# Side-chain swaps in a nanobody against a DUF4406 domain-containing protein

The site on this DUF4406 domain-containing protein posed a mixed chemical problem. Acidic side chains lay among leucines and phenylalanines, with basic residues on neighbouring helices, so a binder had to cover nonpolar surface while accommodating charges that are costly to take out of water.

Target sequence: MSKTIFISQPMGGLSDEQVLQERTAAISKAKALLGEDVAPLETFFDDFGPAAKPLDYLARSIEFLAKADVAIFAPGWKNARGCRIEHQCAEDYGIPVMEV

Starting nanobody (VHH): EVQLVESGGGLVKPGGSLRLSCAASGFRFSLRRMAWFRQAPGKEREFVSAIDVDLIIFYADSVKGRFTISRDNAKNSLYLQMNSLRAEDTAVYYCARGSGGLVKLSESYFDYWGQGTLVTVSS

Backbone model:
Amino acid sequence: MSKTIFISQPMGGLSDEQVLQERTAAISKAKALLGEDVAPLETFFDDFGPAAKPLDYLARSIEFLAKADVAIFAPGWKNARGCRIEHQCAEDYGIPVMEV
Amino acid sequence: EVQLVESGGGLVKPGGSLRLSCAASGFRFSLRRMAWFRQAPGKEREFVSAIDVDLIIFYADSVKGRFTISRDNAKNSLYLQMNSLRAEDTAVYYCARGSGGLVKLSESYFDYWGQGTLVTVSS
Repeated sequence: MSKTIFISQPMGGLSDEQVLQERTAAISKAKALLGEDVAPLETFFDDFGPAAKPLDYLARSIEFLAKADVAIFAPGWKNARGCRIEHQCAEDYGIPVMEV
Repeated sequence: EVQLVESGGGLVKPGGSLRLSCAASGFRFSLRRMAWFRQAPGKEREFVSAIDVDLIIFYADSVKGRFTISRDNAKNSLYLQMNSLRAEDTAVYYCARGSGGLVKLSESYFDYWGQGTLVTVSS
């Protein structure tokens, strides 16, 4: 079975096309570094209601991080609050981290 | 409001071809896995094909080599080109949207469904 990967990437101020381009680049690098097929988790949460808070989105993101074999951190992740928290969670809870 | 509207079903002879379309609205189509399922009379709904956000494609063994799934993110549309149709392909075909997270192909990983379009393959 291919490895399940969680992709942590900055999304603020980016179009859906730009987000997908960054994701594709991260997947390509992850495949190369792991030397095997990967199964990326789909972490695009657009079905929250109008009362949802940024923390609700992060909570769902961390739920999916827990299912990953490897967490992949895209360029610029240090500048995104959610990515920094996801990175800390991966390190503290023993999910392998790969910065690409 | 999420909507998925299938079209293109009809009556076709064995060996023929048909192209199904699914028009999507009410969500960010390019960011969701999309799939086709089908349900023959008296049977459970079964997976046919899926295409994810990364354009990775999955087919049921029974349709590999005969069916081709595709998506057009600019038109918010999902397609299924069905070639070399057989009587066993007779079913209502459903467009479905993935619920996110794990890319799994069972019904429980899809959260919205169209009303379906009937494909009948008959002499």

All structures and outcomes here came from computation, with no measured affinity behind any verdict. Residues are numbered sequentially along each chain, not by an antibody scheme. A script chose the swaps and applied them to the best design so far, called the parent.

In the starting model, the binder's first recognition loop, CDR1, formed salt bridges from Arg28 to target Asp16 and from Arg32 to target Asp46. In CDR2, Asp54 paired with target Arg23. Residues from both CDR2 and CDR3 gathered around target Glu42, which lies in a loop.

## Trial 1: Leu31Gln and Gly101Ser

Built from the starting design, this variant was predicted to be the weaker binder. In the parent, CDR1 Leu31 rested against target Asp16, Leu20 and Phe44, while CDR3 Gly101 made a backbone-to-backbone hydrogen bond with target Glu42. The variant could not be placed reliably, and this trial alone could not divide the blame between the swaps.

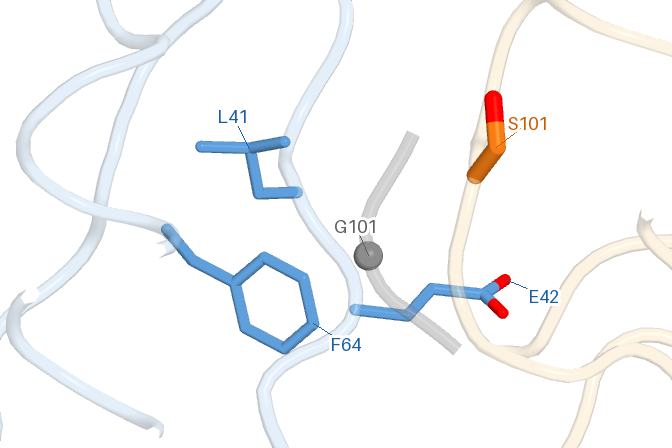
Gly101Ser overlaid on the parent's pose near target Leu41, Glu42 and Phe64, with the old residue gray, the new one orange and the target blue. In every panel, a dashed line is a polar contact in that particular model; the discussion ignores those that don't recur across predictions.

## Trial 2: Gly101Trp

Against the parent, Gly101Trp was predicted to leave a poorer binder. Glycine had brought the CDR3 backbone within hydrogen-bonding distance of target Glu42. A bulky indole may have prevented that approach, though no dependable pose emerged to confirm it.

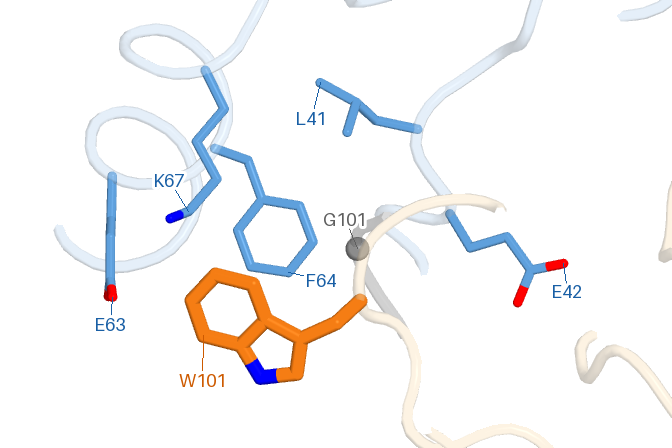
Gly101Trp with target Leu41, Glu42, Glu63, Phe64 and Lys67.

## Trial 3: Ser30Asp and Asp52Ala

In this variant, computed recognition of the target was poorer than in the parent. CDR1 Ser30 had grazed target Asp16 and Leu20, and CDR2 Asp52 had sat near the like charge of target Glu42. The swaps removed one possible repulsion but may have created another beside Asp16. With the new pose uncertain, their effects could not be separated.

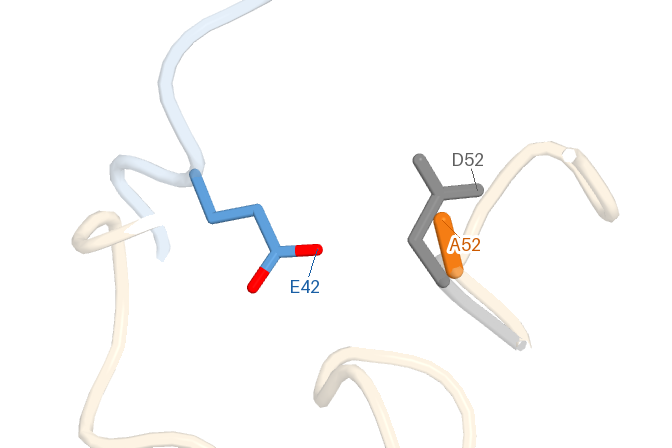
Asp52Ala overlaid on the parent's pose beside target Glu42.

## Trial 4: Phe27Arg

The Phe27Arg variant was modelled as a weaker binder than its parent. CDR1 Phe27 had only brushed target Asp46. Arginine could in principle pair with that acid, but no reliable complex was obtained. The aromatic ring may have mattered more for supporting the shape of CDR1.

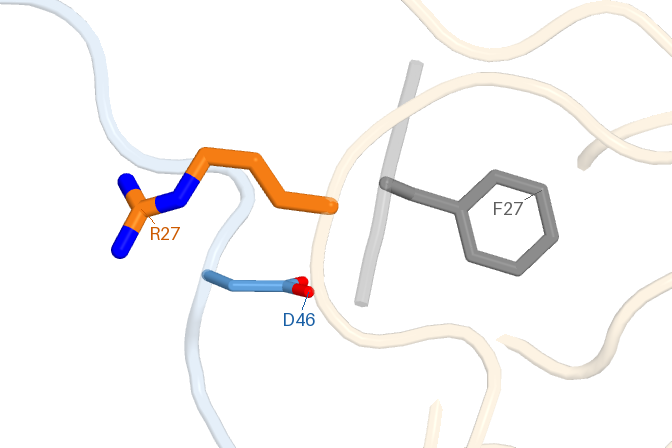
Phe27Arg overlaid on the parent's pose beside target Asp46.

## Trial 5: Gly101Ser

On its own, Gly101Ser was predicted to make a poorer binder. The parent's backbone hydrogen bond to target Glu42 gave way to an uncertain pose. Serine was therefore unfavorable even without Leu31Gln, suggesting that a small side chain was already too much here.

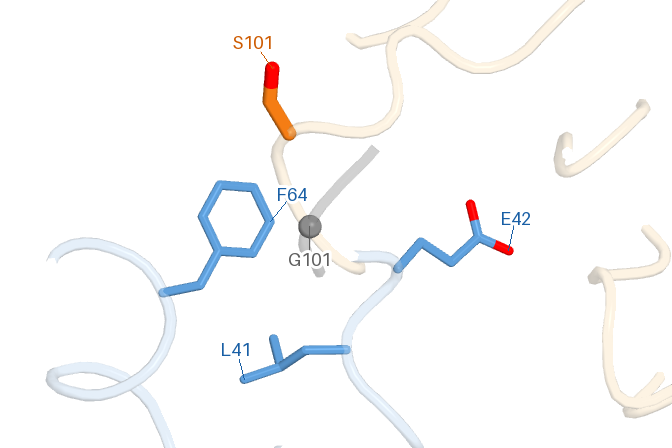
Gly101Ser with target Leu41, Glu42 and Phe64.

## Trial 6: Gly101Val

With Gly101Val, predicted recognition fell below the parent's. No trustworthy arrangement replaced the backbone contact with target Glu42. Small polar, branched and aromatic residues had now all lost, so the loop probably depended on glycine's compactness or its unusual range of backbone angles.

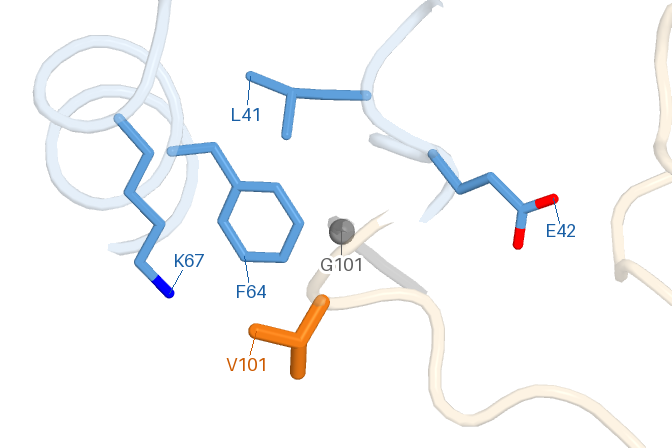
Gly101Val with target Leu41, Glu42, Phe64 and Lys67.

## Trial 7: Gly100Ser

The Gly100Ser variant was predicted to bind more strongly than the parent. CDR3 Gly100 had scarcely reached target Glu42, whereas serine hydrogen-bonded to the backbone of target Phe44 and lay against Phe45 and Phe64. Binder Val53 also gained a backbone hydrogen bond to target Glu42. A small polar side chain apparently filled unused space, and the swap was carried forward.

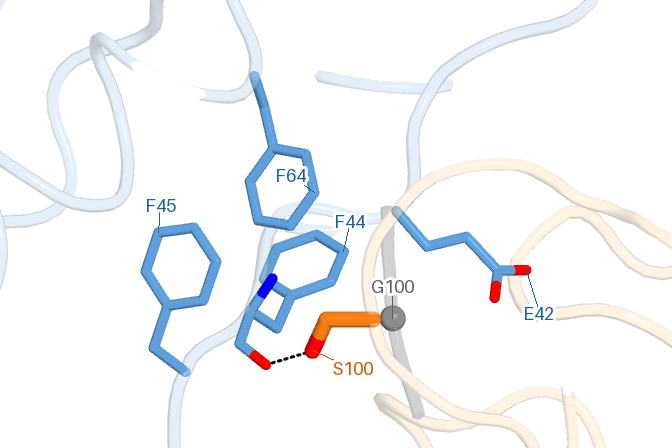
Gly100Ser with target Glu42, Phe44, Phe45 and Phe64.

## Trial 8: Asp54Tyr

Against the new parent, Asp54Tyr was predicted to leave a far poorer binder. It removed the CDR2 carboxylate that had formed a salt bridge with target Arg23, and the variant found no convincing pose. Lost charge, added bulk or both could have been responsible.

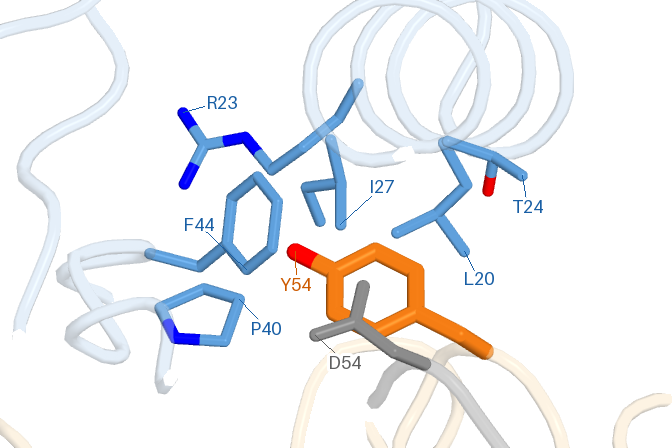
Asp54Tyr with target Leu20, Arg23, Thr24, Ile27, Pro40 and Phe44.

## Trial 9: Ser99Thr and Leu102Pro

With these two CDR3 swaps, computed recognition improved over the parent. Thr99 skimmed target Glu42 as serine had, and Pro102 rested on target Leu41 as leucine had, so the contacts did not explain the gain. Both new residues restrict backbone motion and may have steadied the loop, but neither was tested alone. Both were kept.

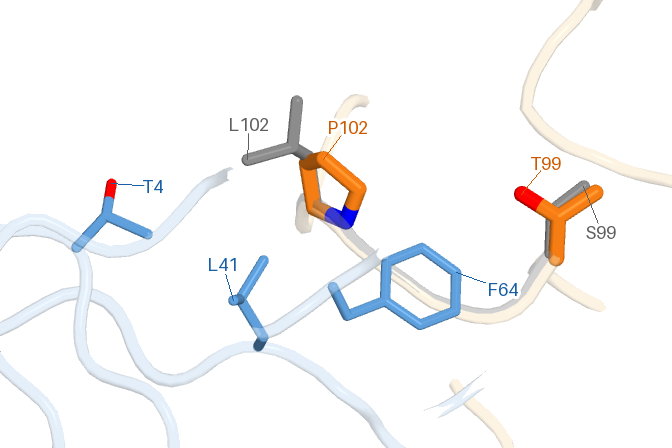
Ser99Thr and Leu102Pro with target Thr4, Leu41 and Phe64.

## Trial 10: Ser30Gly and Gly101Phe

Built from the updated parent, this variant was predicted to be much the weaker binder. Ser30 had lightly touched target Asp16 and Leu20, and Gly101 had bonded to the backbone of target Glu42. The variant's placement was unresolved. Its loss fitted the earlier Gly101 results, although Ser30Gly may have contributed.

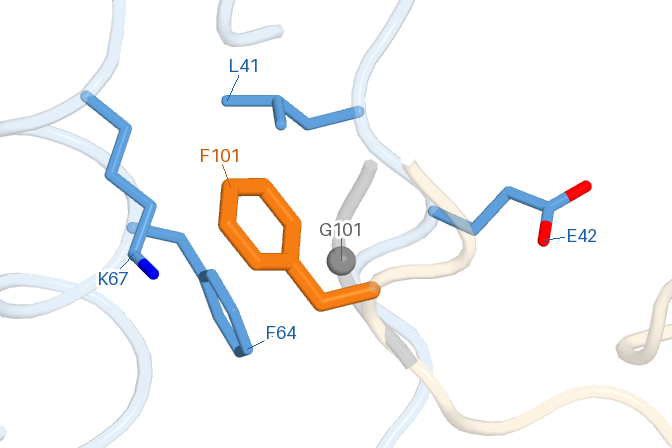
Gly101Phe overlaid on the parent's pose near target Leu41, Glu42, Phe64 and Lys67.

## Trial 11: Arg33Tyr

Arg33Tyr was computed to make the nanobody a far poorer binder. In this parent, CDR1 Arg33 formed a salt bridge with target Glu42, while the tyrosine variant had no reliable pose. A neutral ring presumably could not balance an acid so closely surrounded by binder residues.

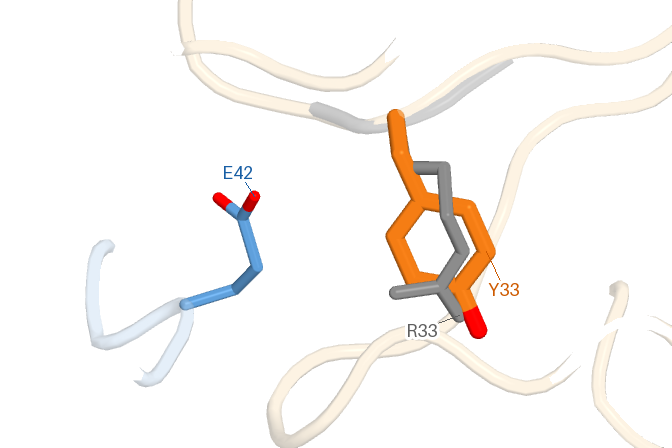
Arg33Tyr beside target Glu42.

## Trial 12: Arg28His and Gly101Pro

In this variant, predicted recognition was far poorer than in the parent. Arg28 had made a salt bridge with target Asp16 and a backbone hydrogen bond to Asp46, and Gly101 had bonded to target Glu42. Histidine is shorter than arginine and mostly neutral, while proline constrains the backbone and lacks an amide hydrogen. Either could have hurt, and the new contacts were too uncertain to read.

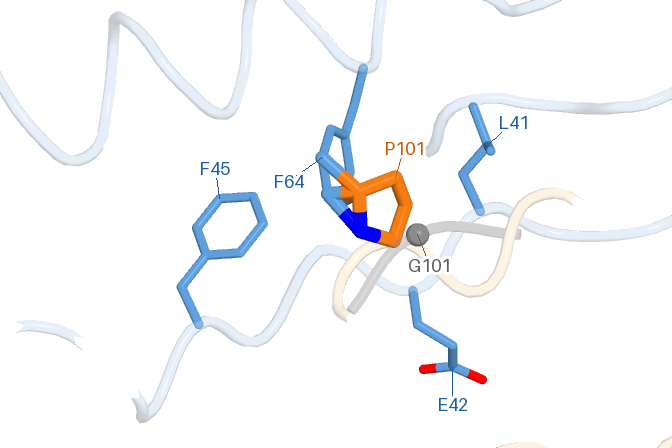
Gly101Pro with target Leu41, Glu42, Phe45 and Phe64.

## Trial 13: Leu31Ile and Arg32Lys

This CDR1 variant was modelled as a weaker binder than the parent. Lys32 preserved the salt bridge with target Asp46, and Ile31 still met target Asp16 and Phe44 but no longer Leu20. Binder Val53 also lost its backbone hydrogen bond to target Glu42. Shape seemed to matter even with charge and hydrophobicity conserved, though neither swap was isolated.

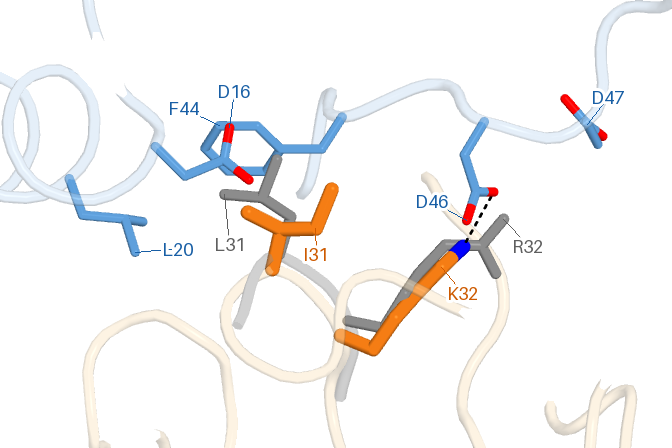
Leu31Ile and Arg32Lys with target Asp16, Leu20, Phe44, Asp46 and Asp47.

## Trial 14: Leu31Met

Against the parent, Leu31Met was predicted to give a poorer binder. Methionine retained leucine's contacts with target Asp16, Leu20 and Phe44 and added Val19, so the contacts did not account for the loss. One possibility was the greater cost of holding a flexible side chain still.

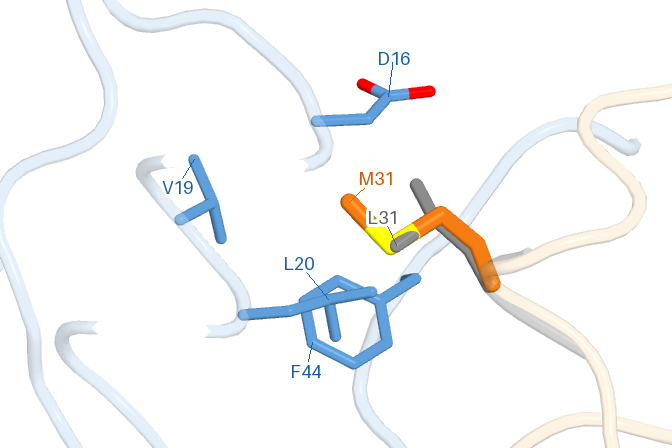
Leu31Met with target Asp16, Val19, Leu20 and Phe44.

## Trial 15: Asp52Thr

In the Asp52Thr variant, computed recognition was greatly improved over the parent. Asp52 had held a negative charge near target Glu42, whereas neutral threonine made only glancing contact, so relief of repulsion was the likely cause. Nearby, binder Asp54 gained packing against target Pro40, and binder Pro102 against target Phe64. Binder Ser100 gave up its hydrogen bond to target Phe44 and its packing against Phe64.

Alanine had also removed this charge in trial 3, where Ser30Asp may have masked a benefit, or alanine may have fitted less well. Asp52Thr was carried forward.

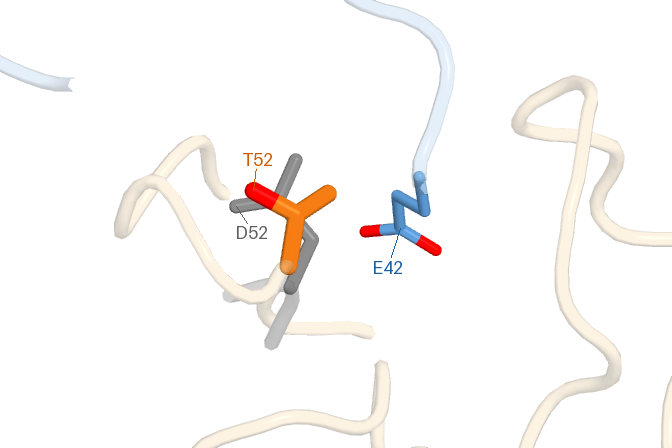
Asp52Thr beside target Glu42.

## Trial 16: Ser100Gly

Built from the Thr52 parent, this reversion was predicted to be the weaker binder. Serine had rested on target Phe45, while glycine only grazed target Glu42 and Phe64, and binder Pro102 lost its packing against Phe64. Serine thus seemed useful even without its earlier hydrogen bond, and it stayed.

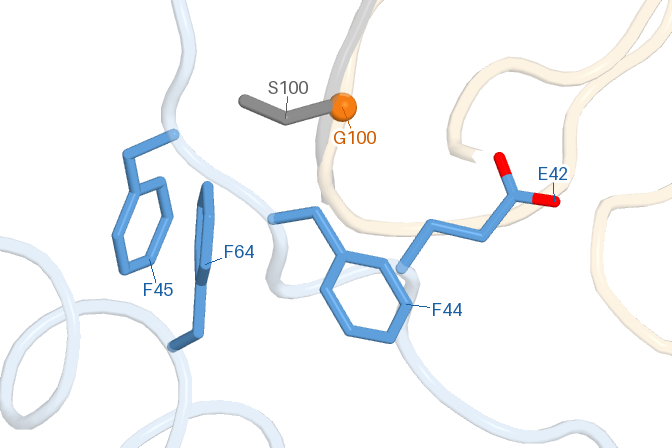
Ser100Gly with target Glu42, Phe44, Phe45 and Phe64.

## Trial 17: Arg33Tyr

Retried on the Thr52 parent, Arg33Tyr was again predicted to leave a far poorer binder. Tyrosine lay against target Glu42 and made a backbone hydrogen bond with it, but the salt bridge was gone, and binder Asp54 now sat near that same acid. The new contacts apparently could not replace a positive charge.

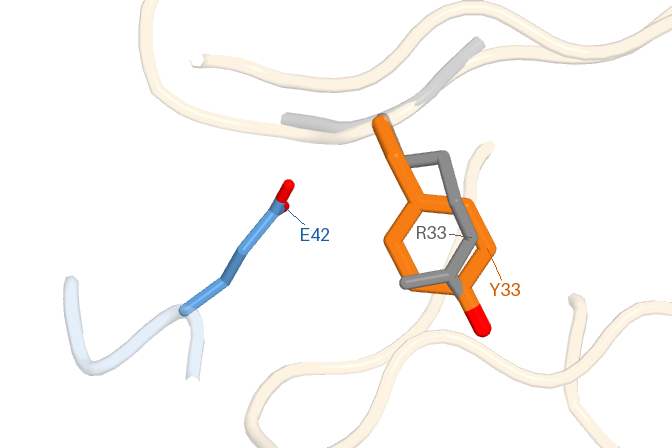
Arg33Tyr with target Glu42.

## Trial 18: Asp54Ser

With Asp54Ser, modelled recognition was far poorer than in the parent. Aspartate had formed a salt bridge with target Arg23 and nestled against Arg23, Ile27 and Pro40, while serine hardly reached Arg23 and Ile27. Since small and large neutral replacements both lost heavily, the missing charge was the simplest explanation.

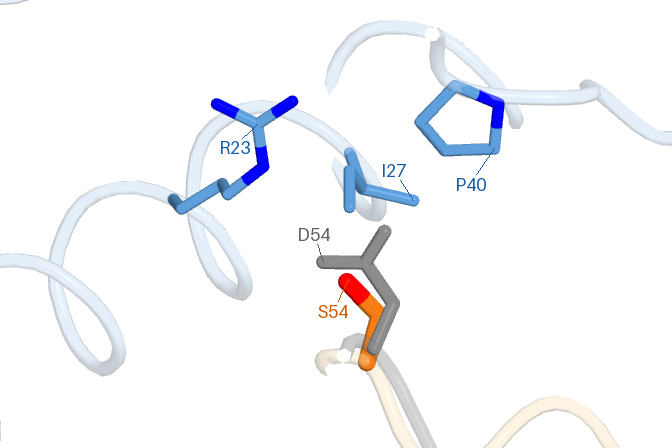
Asp54Ser with target Arg23, Ile27 and Pro40.

## The resulting design: Asp52Thr, Ser99Thr, Gly100Ser and Leu102Pro

The best design was the variant from trial 15. It was predicted to bind far better than the starting nanobody, and its interface was modelled with confidence.

Final sequence: EVQLVESGGGLVKPGGSLRLSCAASGFRFSLRRMAWFRQAPGKEREFVSAITVDLIIFYADSVKGRFTISRDNAKNSLYLQMNSLRAEDTAVYYCARGTSGPVKLSESYFDYWGQGTLVTVSS

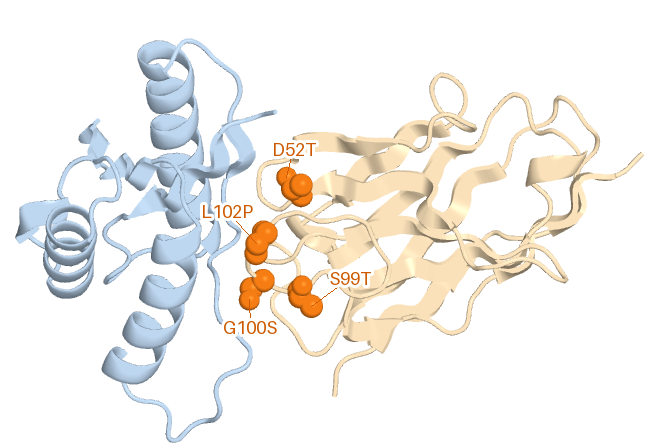
The whole final complex, with the target pale blue, the binder pale orange and the side chains that differ from the start as orange spheres.

## What this target wants from a binder

The predictions favored matched charges, especially around target Glu42: a positive Arg33 to pair with it and a neutral threonine in place of the acid at binder position 52. Binder position 54, in contrast, called for an acid to meet target Arg23. Binder Arg28 paired with target Asp16, and binder Arg32 with target Asp46 and Asp47, although neither arginine was swapped alone.

For shape, the models preferred leucine at binder position 31, against target Leu20 and Phe44, and serine at position 100, against target Phe45. They favored glycine at position 101 for the backbone bond to target Glu42. Binder Pro102, supported only jointly with Thr99, covered target Leu41, Phe64 and Lys67. Binder Val53 and Val103 against target Glu42, and binder Ile56 against target Pro40, completed the interface but were never varied.

The predictions argued against adding a side chain at binder position 101, neutralizing binder Arg33 or Asp54, or placing an acid beside target Glu42. Neither a conservative swap nor an extra contact was enough to ensure better predicted binding.